# Designing a minibinder for a Pseudomonas CdiI immunity protein

The target is a CdiI immunity protein domain-containing protein from Pseudomonas.

Target sequence: MSARFPALFQFLAGYFHEDWSCDHESEDDVVRSFVAESSPERISQVKDELQVVLRSIQSEEELQVFLFEEIGCSYYYPYAWPSGKAWLEHILSML

Starting binder: SEEELLERLRAALDKALEKAAEELVEEYFESREESGEPINVPTLKPFAKKFIRGIIQDILDEHEVDIKTKEGKRARRMLYVAYYDHAWEAMQ

Folding the sequences together gives this model.
């Protein structure tokens, strides 16, 4: 439930907003913008919540429901990533 | 300054969102009448996303924000972040 992940929700829904692909060269560029514009405290909170998600949601199907239906992230990661886990771990490495 | 512009855009968004729920519902029902498609909960959420995208675009246009610039793209991003802060608070 996205109610458990306030900072991750704002990051994934807000930074990967409905027009993100018009404004950014890549999904990584979105993450770089978040890191550049956010306080260390906000970045740390997103990192912590993302780690909880990766530990608690183990199946690809459940992760897709979380990202696309509960969060409403506008980036369709399967175009470029073999799994949601792979994409989210990559994000973690950038935070 | 960029900070002054962002404050004005955020204020415009706050004002637009005061009436957003009523306007969203009204426009949703009008859309269903024009298309002949049924009124139901599963189709409301994607309509709401399209609705807010239109509000944000109108605000940017009214303040003559050039979304081709780095500054304009940041302004759009900050409006979406502000909207999703409101959406989060509403779900509490």

All structures described here, and every gain, loss or neutral effect, are computed estimates rather than measurements.

## Helices 2 and 3 against the target

Binder Lys49, in helix 2, forms a salt bridge with target Glu18 and a hydrogen bond to the backbone of target Gly72. What does Lys49→Leu do?

Result: Predicted affinity is much lower, and the model cannot place the binder reliably. Leucine can form neither bond, which probably explains the loss. The starting design remains the template, the best design so far, on which each variant is built.

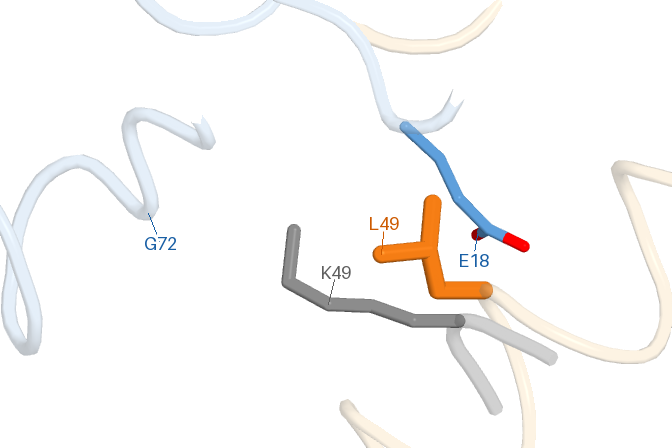
Lys49→Leu near Glu18 and Gly72, with the old side chain gray, the new one orange and target residues blue. Here and below, any dashes link polar atoms that lie close in one sampled model; some don't hold up in repeat predictions, and the text doesn't count them.

In binder helix 3, Arg76 pairs with the target's Asp19 and Asp23, Val81 rests on its Gly14 and Tyr15, and Met91 touches its Phe9. How do Arg76→Tyr, Val81→Ala and Met91→Ile fare together?

Result: The variant is predicted to bind far worse, with no dependable pose. Lost charge pairing and reduced packing are both plausible causes.

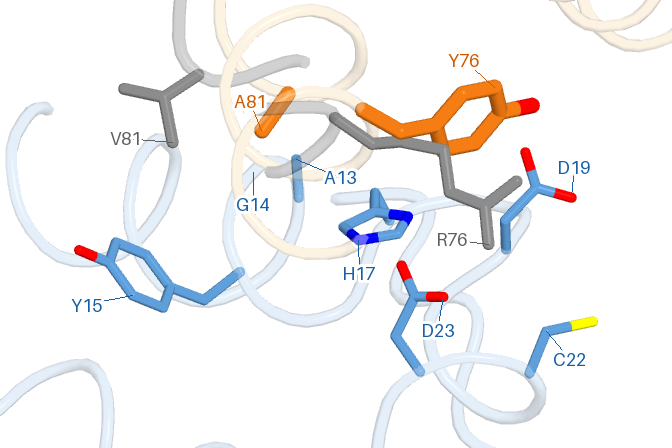
Arg76→Tyr and Val81→Ala, overlaid on the template's pose near target Gly14, Tyr15, Asp19 and Asp23.

Binder Arg32 has no lasting target contact, while Asp85 hydrogen-bonds to target Gln10. What follows from Arg32→Gln with Asp85→Ser?

Result: The pair is predicted to diminish binding. Ser85 keeps the bond and packs against Gln10, but binder Arg77 loses touch with target His17 and His24, and binder Tyr80 stops packing on target Asp19. Either mutation could be responsible.

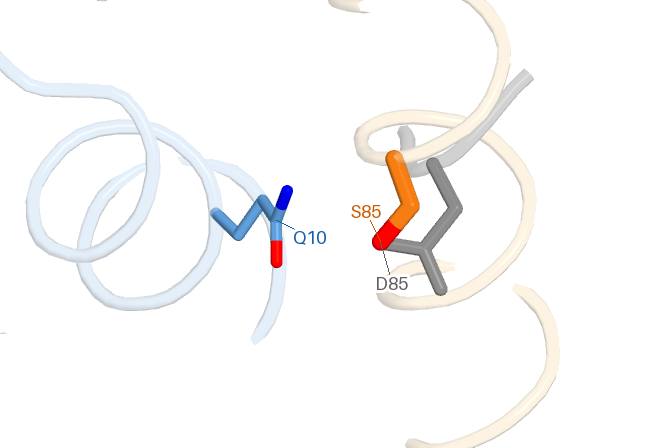
Asp85→Ser beside target Gln10.

Binder Lys73 lies against target Asp23. Binder Tyr84 covers the target's Phe9, Ala13 and Glu18, hydrogen-bonding to the last. What about Lys73→Trp with Tyr84→Val?

Result: Predicted affinity is lower. Trp73 still touches Asp23, and Val84 meets target Phe9, Gln10 and Ala13 but not Glu18. Binder Lys49 and Tyr80 also lose contacts, so the shorter valine may loosen the hold around Glu18.

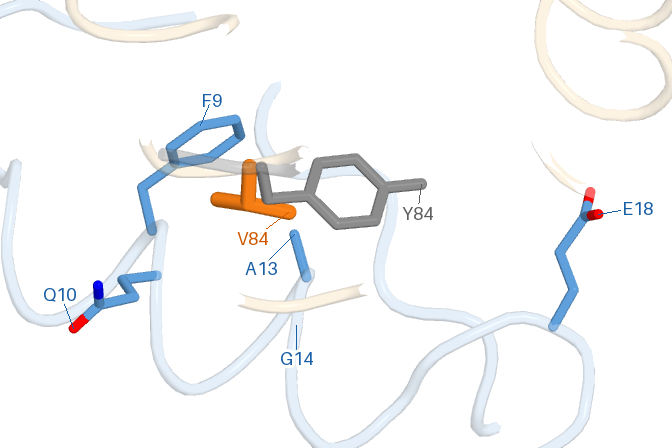
Tyr84→Val among target Phe9, Gln10, Ala13, Gly14 and Glu18.

Binder Met78 leans on target Tyr15 from within helix 3. What happens with Met78→Pro?

Result: By the model, this variant is far less likely to bind, and its placement is uncertain. Proline lacks the backbone hydrogen a helix needs, so it probably distorts the main binding helix.

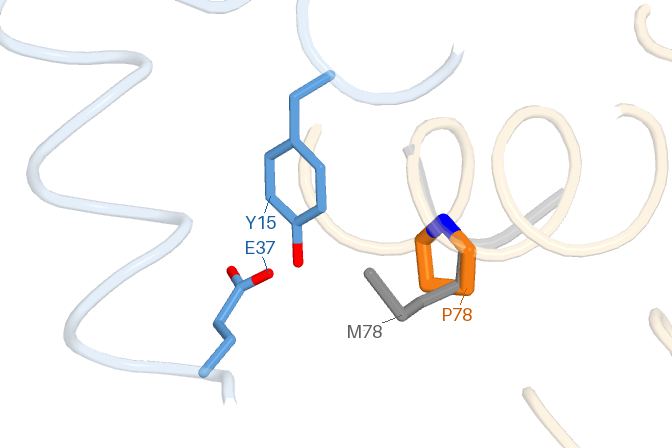
Met78→Pro near target Tyr15 and Glu37.

Binder Tyr80 spans target His17, Glu18 and Asp19, hydrogen-bonding to Asp19, much as Tyr84 does to Glu18. What is the effect of removing their hydroxyls through Tyr80→Phe and Tyr84→Phe?

Result: The variant is predicted to bind much more weakly, and no trustworthy pose emerges. The rings remain, which suggests that at least one hydroxyl matters in this template.

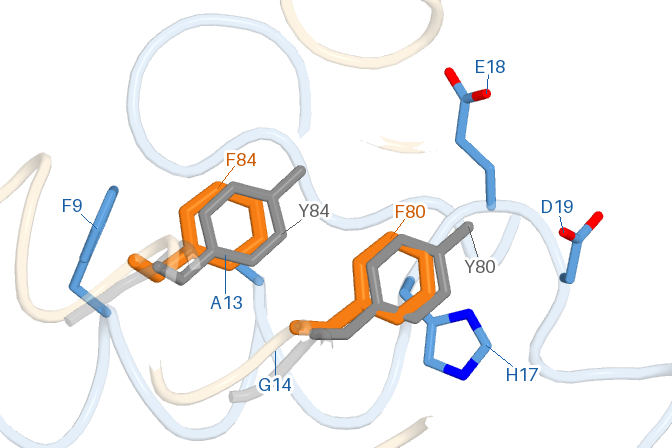
Tyr80→Phe and Tyr84→Phe near target Phe9, Ala13, His17, Glu18 and Asp19.

## Around the target's Phe9 and Glu37

Neither Leu9 in binder helix 1 nor Ala87 in helix 3 keeps a contact with the target. What do Leu9→Lys and Ala87→Tyr bring?

Result: They are predicted to boost binding greatly, and this variant becomes the template. Tyr87 packs against target Phe9, while Lys9 stays off the interface. Binder Lys45 leaves target Glu69 and takes over Lys49's bonds to Glu18 and Gly72. The added aromatic packing is a likely contributor, though neither mutation is tested alone.

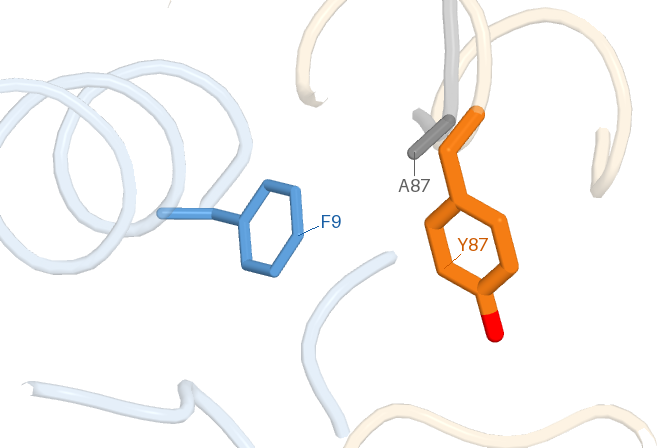
Ala87→Tyr beside target Phe9.

In this template, binder Arg74 only grazes target Glu37. Where does Arg74→Tyr lead?

Result: Predicted affinity is about the same, so Arg74 stays. Tyr74 packs on Glu37, and binder Arg53 gains contact with target Asp19. Position 74 apparently does not need its charge here.

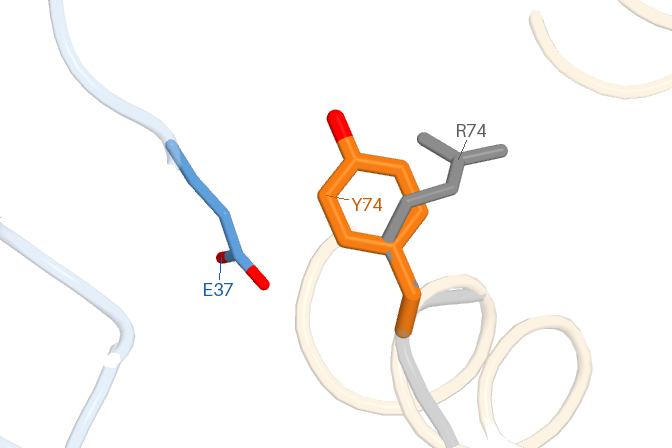
Arg74→Tyr beside target Glu37.

## The loop from His17 to His24, and Gln10

Binder Lys49 now just rests against target Glu18, and Tyr80 still hydrogen-bonds to target Asp19. What comes of Lys49→Arg with Tyr80→Phe?

Result: The variant is predicted to bind about equally well and is not kept. Arg49 hardly reaches Glu18, and Phe80 retains target His17 and Glu18 but gives up Asp19. The hydroxyl at 80 seems dispensable here, hinting that the earlier double phenylalanine variant suffered from the change at 84, although the templates differ.

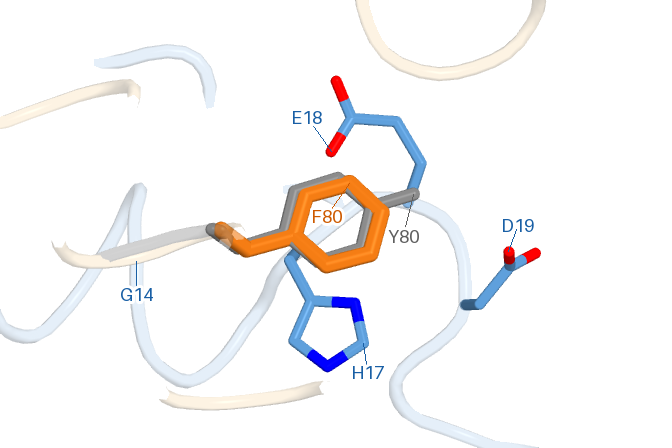
Tyr80→Phe near target Gly14, His17, Glu18 and Asp19.

Binder Arg77 packs on the target's Tyr15 and His17, hydrogen-bonds to its His24 and forms a salt bridge with its Glu37. How does Arg77→Ile compare?

Result: Predicted affinity is far lower. Ile77 keeps only Tyr15, though binder Arg76 picks up His17. A short hydrocarbon side chain presumably cannot replace arginine's long polar reach.

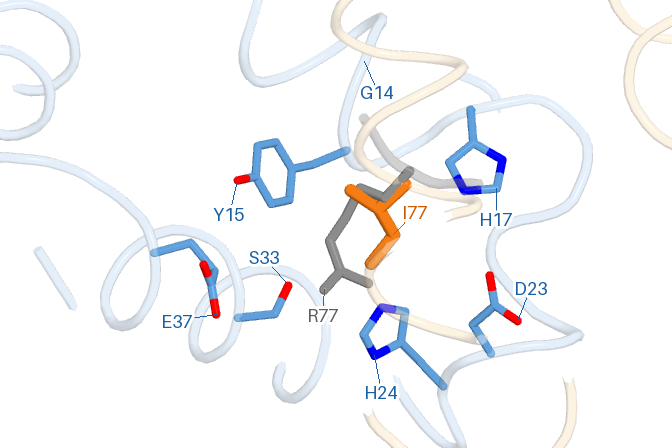
Arg77→Ile among target Tyr15, His17, His24 and Glu37.

Binder Asp85 both touches and hydrogen-bonds to target Gln10. What if Asp85→Glu lengthens it?

Result: Predicted binding is essentially unchanged, and the template stands. Glu85 packs on Gln10 without the hydrogen bond, suggesting that this bond contributes little.

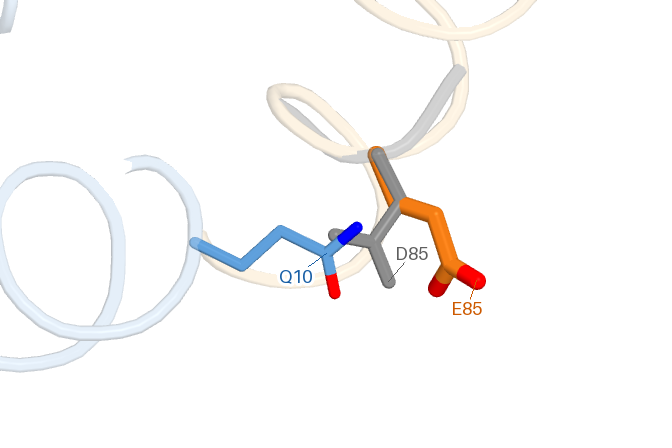
Asp85→Glu beside target Gln10.

Binder Ala12 makes no steady contact, Tyr80 lies along target His17 to Asp19, and Asp85 meets target Gln10. How do Ala12→Lys, Tyr80→Leu and Asp85→Ser act together?

Result: The variant is predicted to bind better and becomes the template. Lys12 stays clear of the target, Leu80 touches only His17, and Ser85 packs on Gln10. Binder Lys49 regains the salt bridge to target Glu18 as Lys45 releases it. A more positive binder may suit this acidic target, but no single mutation can be credited, and Ser85 also appeared in an earlier variant predicted to bind worse.

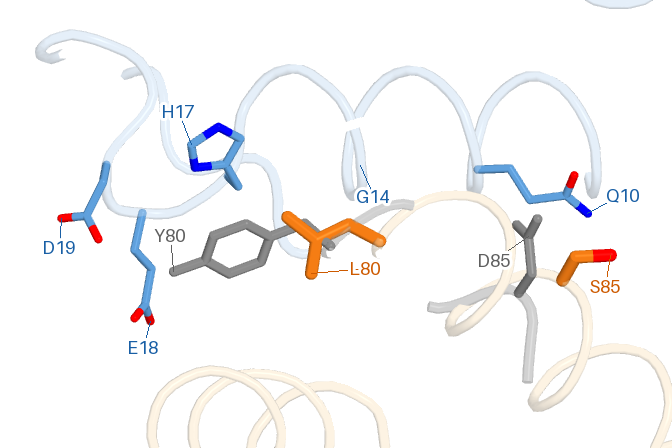
Tyr80→Leu and Asp85→Ser near target Gln10, His17, Glu18 and Asp19.

With binder Lys49 again paired with target Glu18, what does Lys49→Leu do in this setting?

Result: The variant is predicted to bind far more weakly. Leu49 touches Glu18 but cannot balance its charge, and binder Lys45, Ser85 and Tyr87 each lose packing. Similar outcomes in two templates point to a need for positive charge at 49.

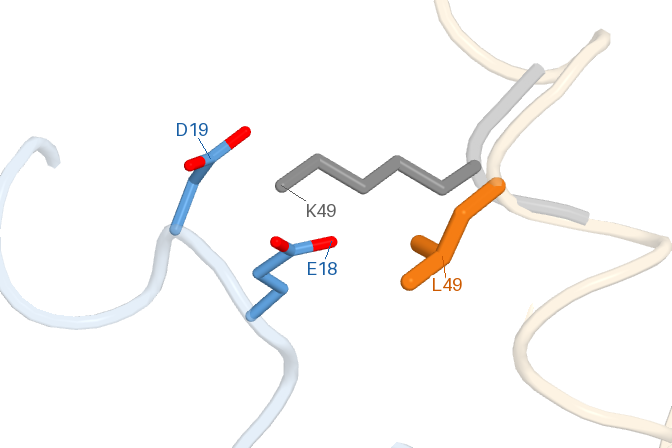
Lys49→Leu near target Glu18 and Asp19.

Binder Ser85 sits against target Gln10. What does Ser85→Arg change?

Result: Predicted affinity is higher, making this the new template. Arg85 packs on Gln10, yet it also approaches the like-charged target Arg42, and binder Tyr84 loses its own contact with Gln10. These contacts do not explain the gain. Since glutamate offered no advantage over aspartate, overall charge may matter more than length.

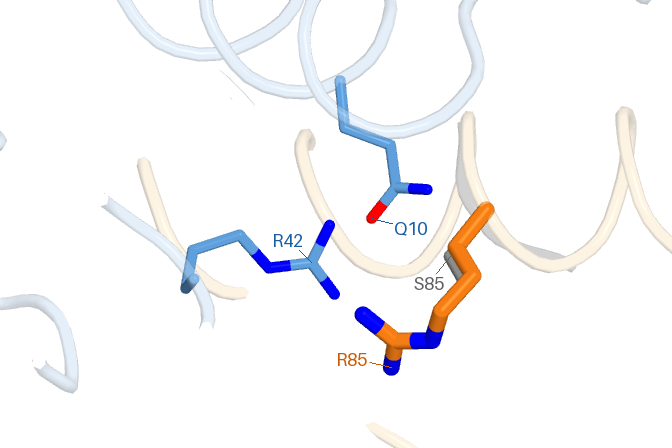
Ser85→Arg near target Gln10 and Arg42.

## Charged and nonpolar contacts along helices 2 and 3

Binder Lys49 pairs with target Glu18, Lys73 touches target Asp23, and Arg76 packs on target His17 while pairing with Asp19. What is the combined effect of Lys49→Arg, Lys73→Glu and Arg76→Pro?

Result: Together they are predicted to diminish binding sharply. Arg49 preserves its salt bridge, but Glu73 puts negative charge beside Asp23, and Pro76 loses contact with the target. Repulsion, the missing salt bridge and a disturbed helix could all contribute.

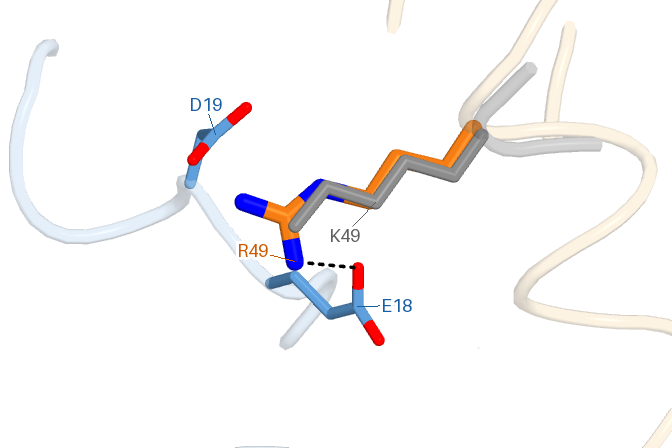
Lys49→Arg near target Glu18 and Asp19.

Binder Lys45 hydrogen-bonds to the target's Gly72 backbone and Ser74, while binder Tyr87 packs on target Phe9. What follows from Lys45→Gly with Tyr87→Phe?

Result: The model makes this variant much less likely to bind. Neither new residue holds a contact with the target. Glycine removes the bonding side chain and may weaken helix 2, but its effect cannot be separated from that of Phe87.

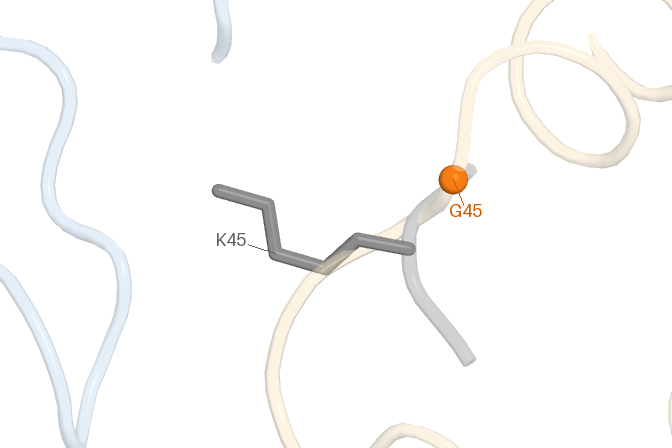
Lys45→Gly, with the old binder overlaid on the new pose and no target residue near enough to draw.

Binder Arg77 still reaches the target's Tyr15, His24 and Glu37. How does Arg77→Gln, polar but uncharged, perform?

Result: It is predicted to bind far worse, with no reliable pose. Taken with the isoleucine variant, this suggests that the site needs arginine's charge, its length or both.

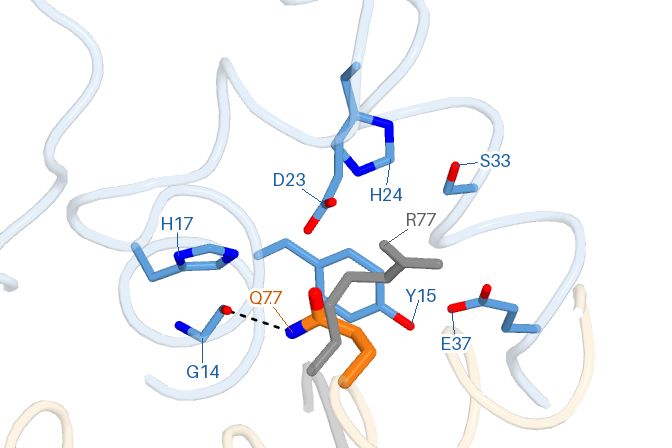
Arg77→Gln among target Tyr15, His17, His24 and Glu37.

Binder Val81 nestles against target Gln10 and Tyr15. What does Val81→Ser do?

Result: Predicted affinity is much lower. Ser81 hydrogen-bonds to the backbone of Gln10, and binder Arg85 also bonds to that residue, but valine's packing is gone. The new bonds apparently cannot make up for the lost nonpolar fit.

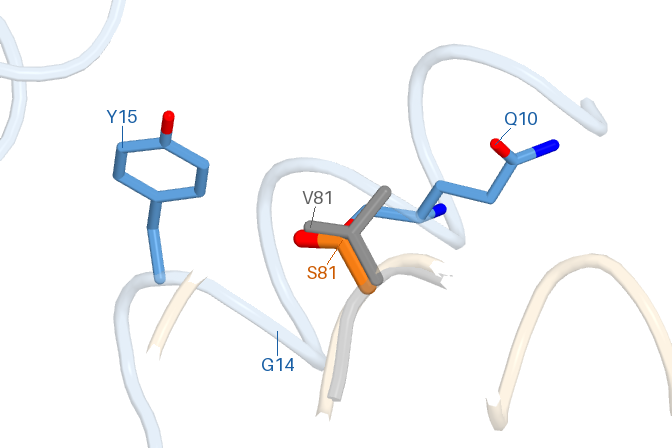
Val81→Ser near target Gln10, Gly14 and Tyr15.

## What the target asks of a binder

The best design is the Ser85→Arg variant, which carries Leu9→Lys, Ala12→Lys, Tyr80→Leu, Asp85→Arg and Ala87→Tyr relative to the start. It is predicted to bind far better than the starting design, with a confidently modelled interface.

Final binder: SEEELLERKRAKLDKALEKAAEELVEEYFESREESGEPINVPTLKPFAKKFIRGIIQDILDEHEVDIKTKEGKRARRMLLVAYYRHYWEAMQ

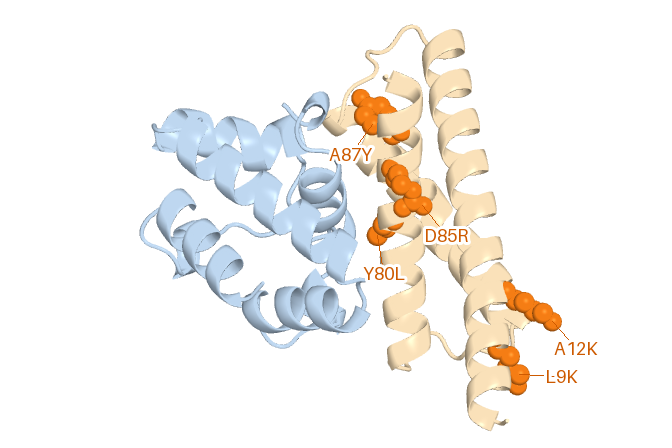
The final complex, with the target pale blue, the binder pale orange and side chains that differ from the start as orange spheres.

The predictions favor positive side chains facing the target's acidic residues, above all binder Arg77 toward Glu37 and His24, and lysine or perhaps arginine at 49 toward Glu18. Binder Arg76, facing target Asp19, and Lys45, facing target Gly72 and Ser74, also look worth keeping, though they are changed only alongside other residues.

They also favor nonpolar packing: binder Val81 and Met78 against target Tyr15, and binder Tyr84, Tyr87 and the untested Trp88 around target Phe9. Binder positions 74, 80 and 85 are more flexible, with arginine preferred to serine at 85.

The predictions argue against proline in helix 3, uncharged residues at 49 or 77, serine at 81 and, less certainly, negative charge facing target Asp23.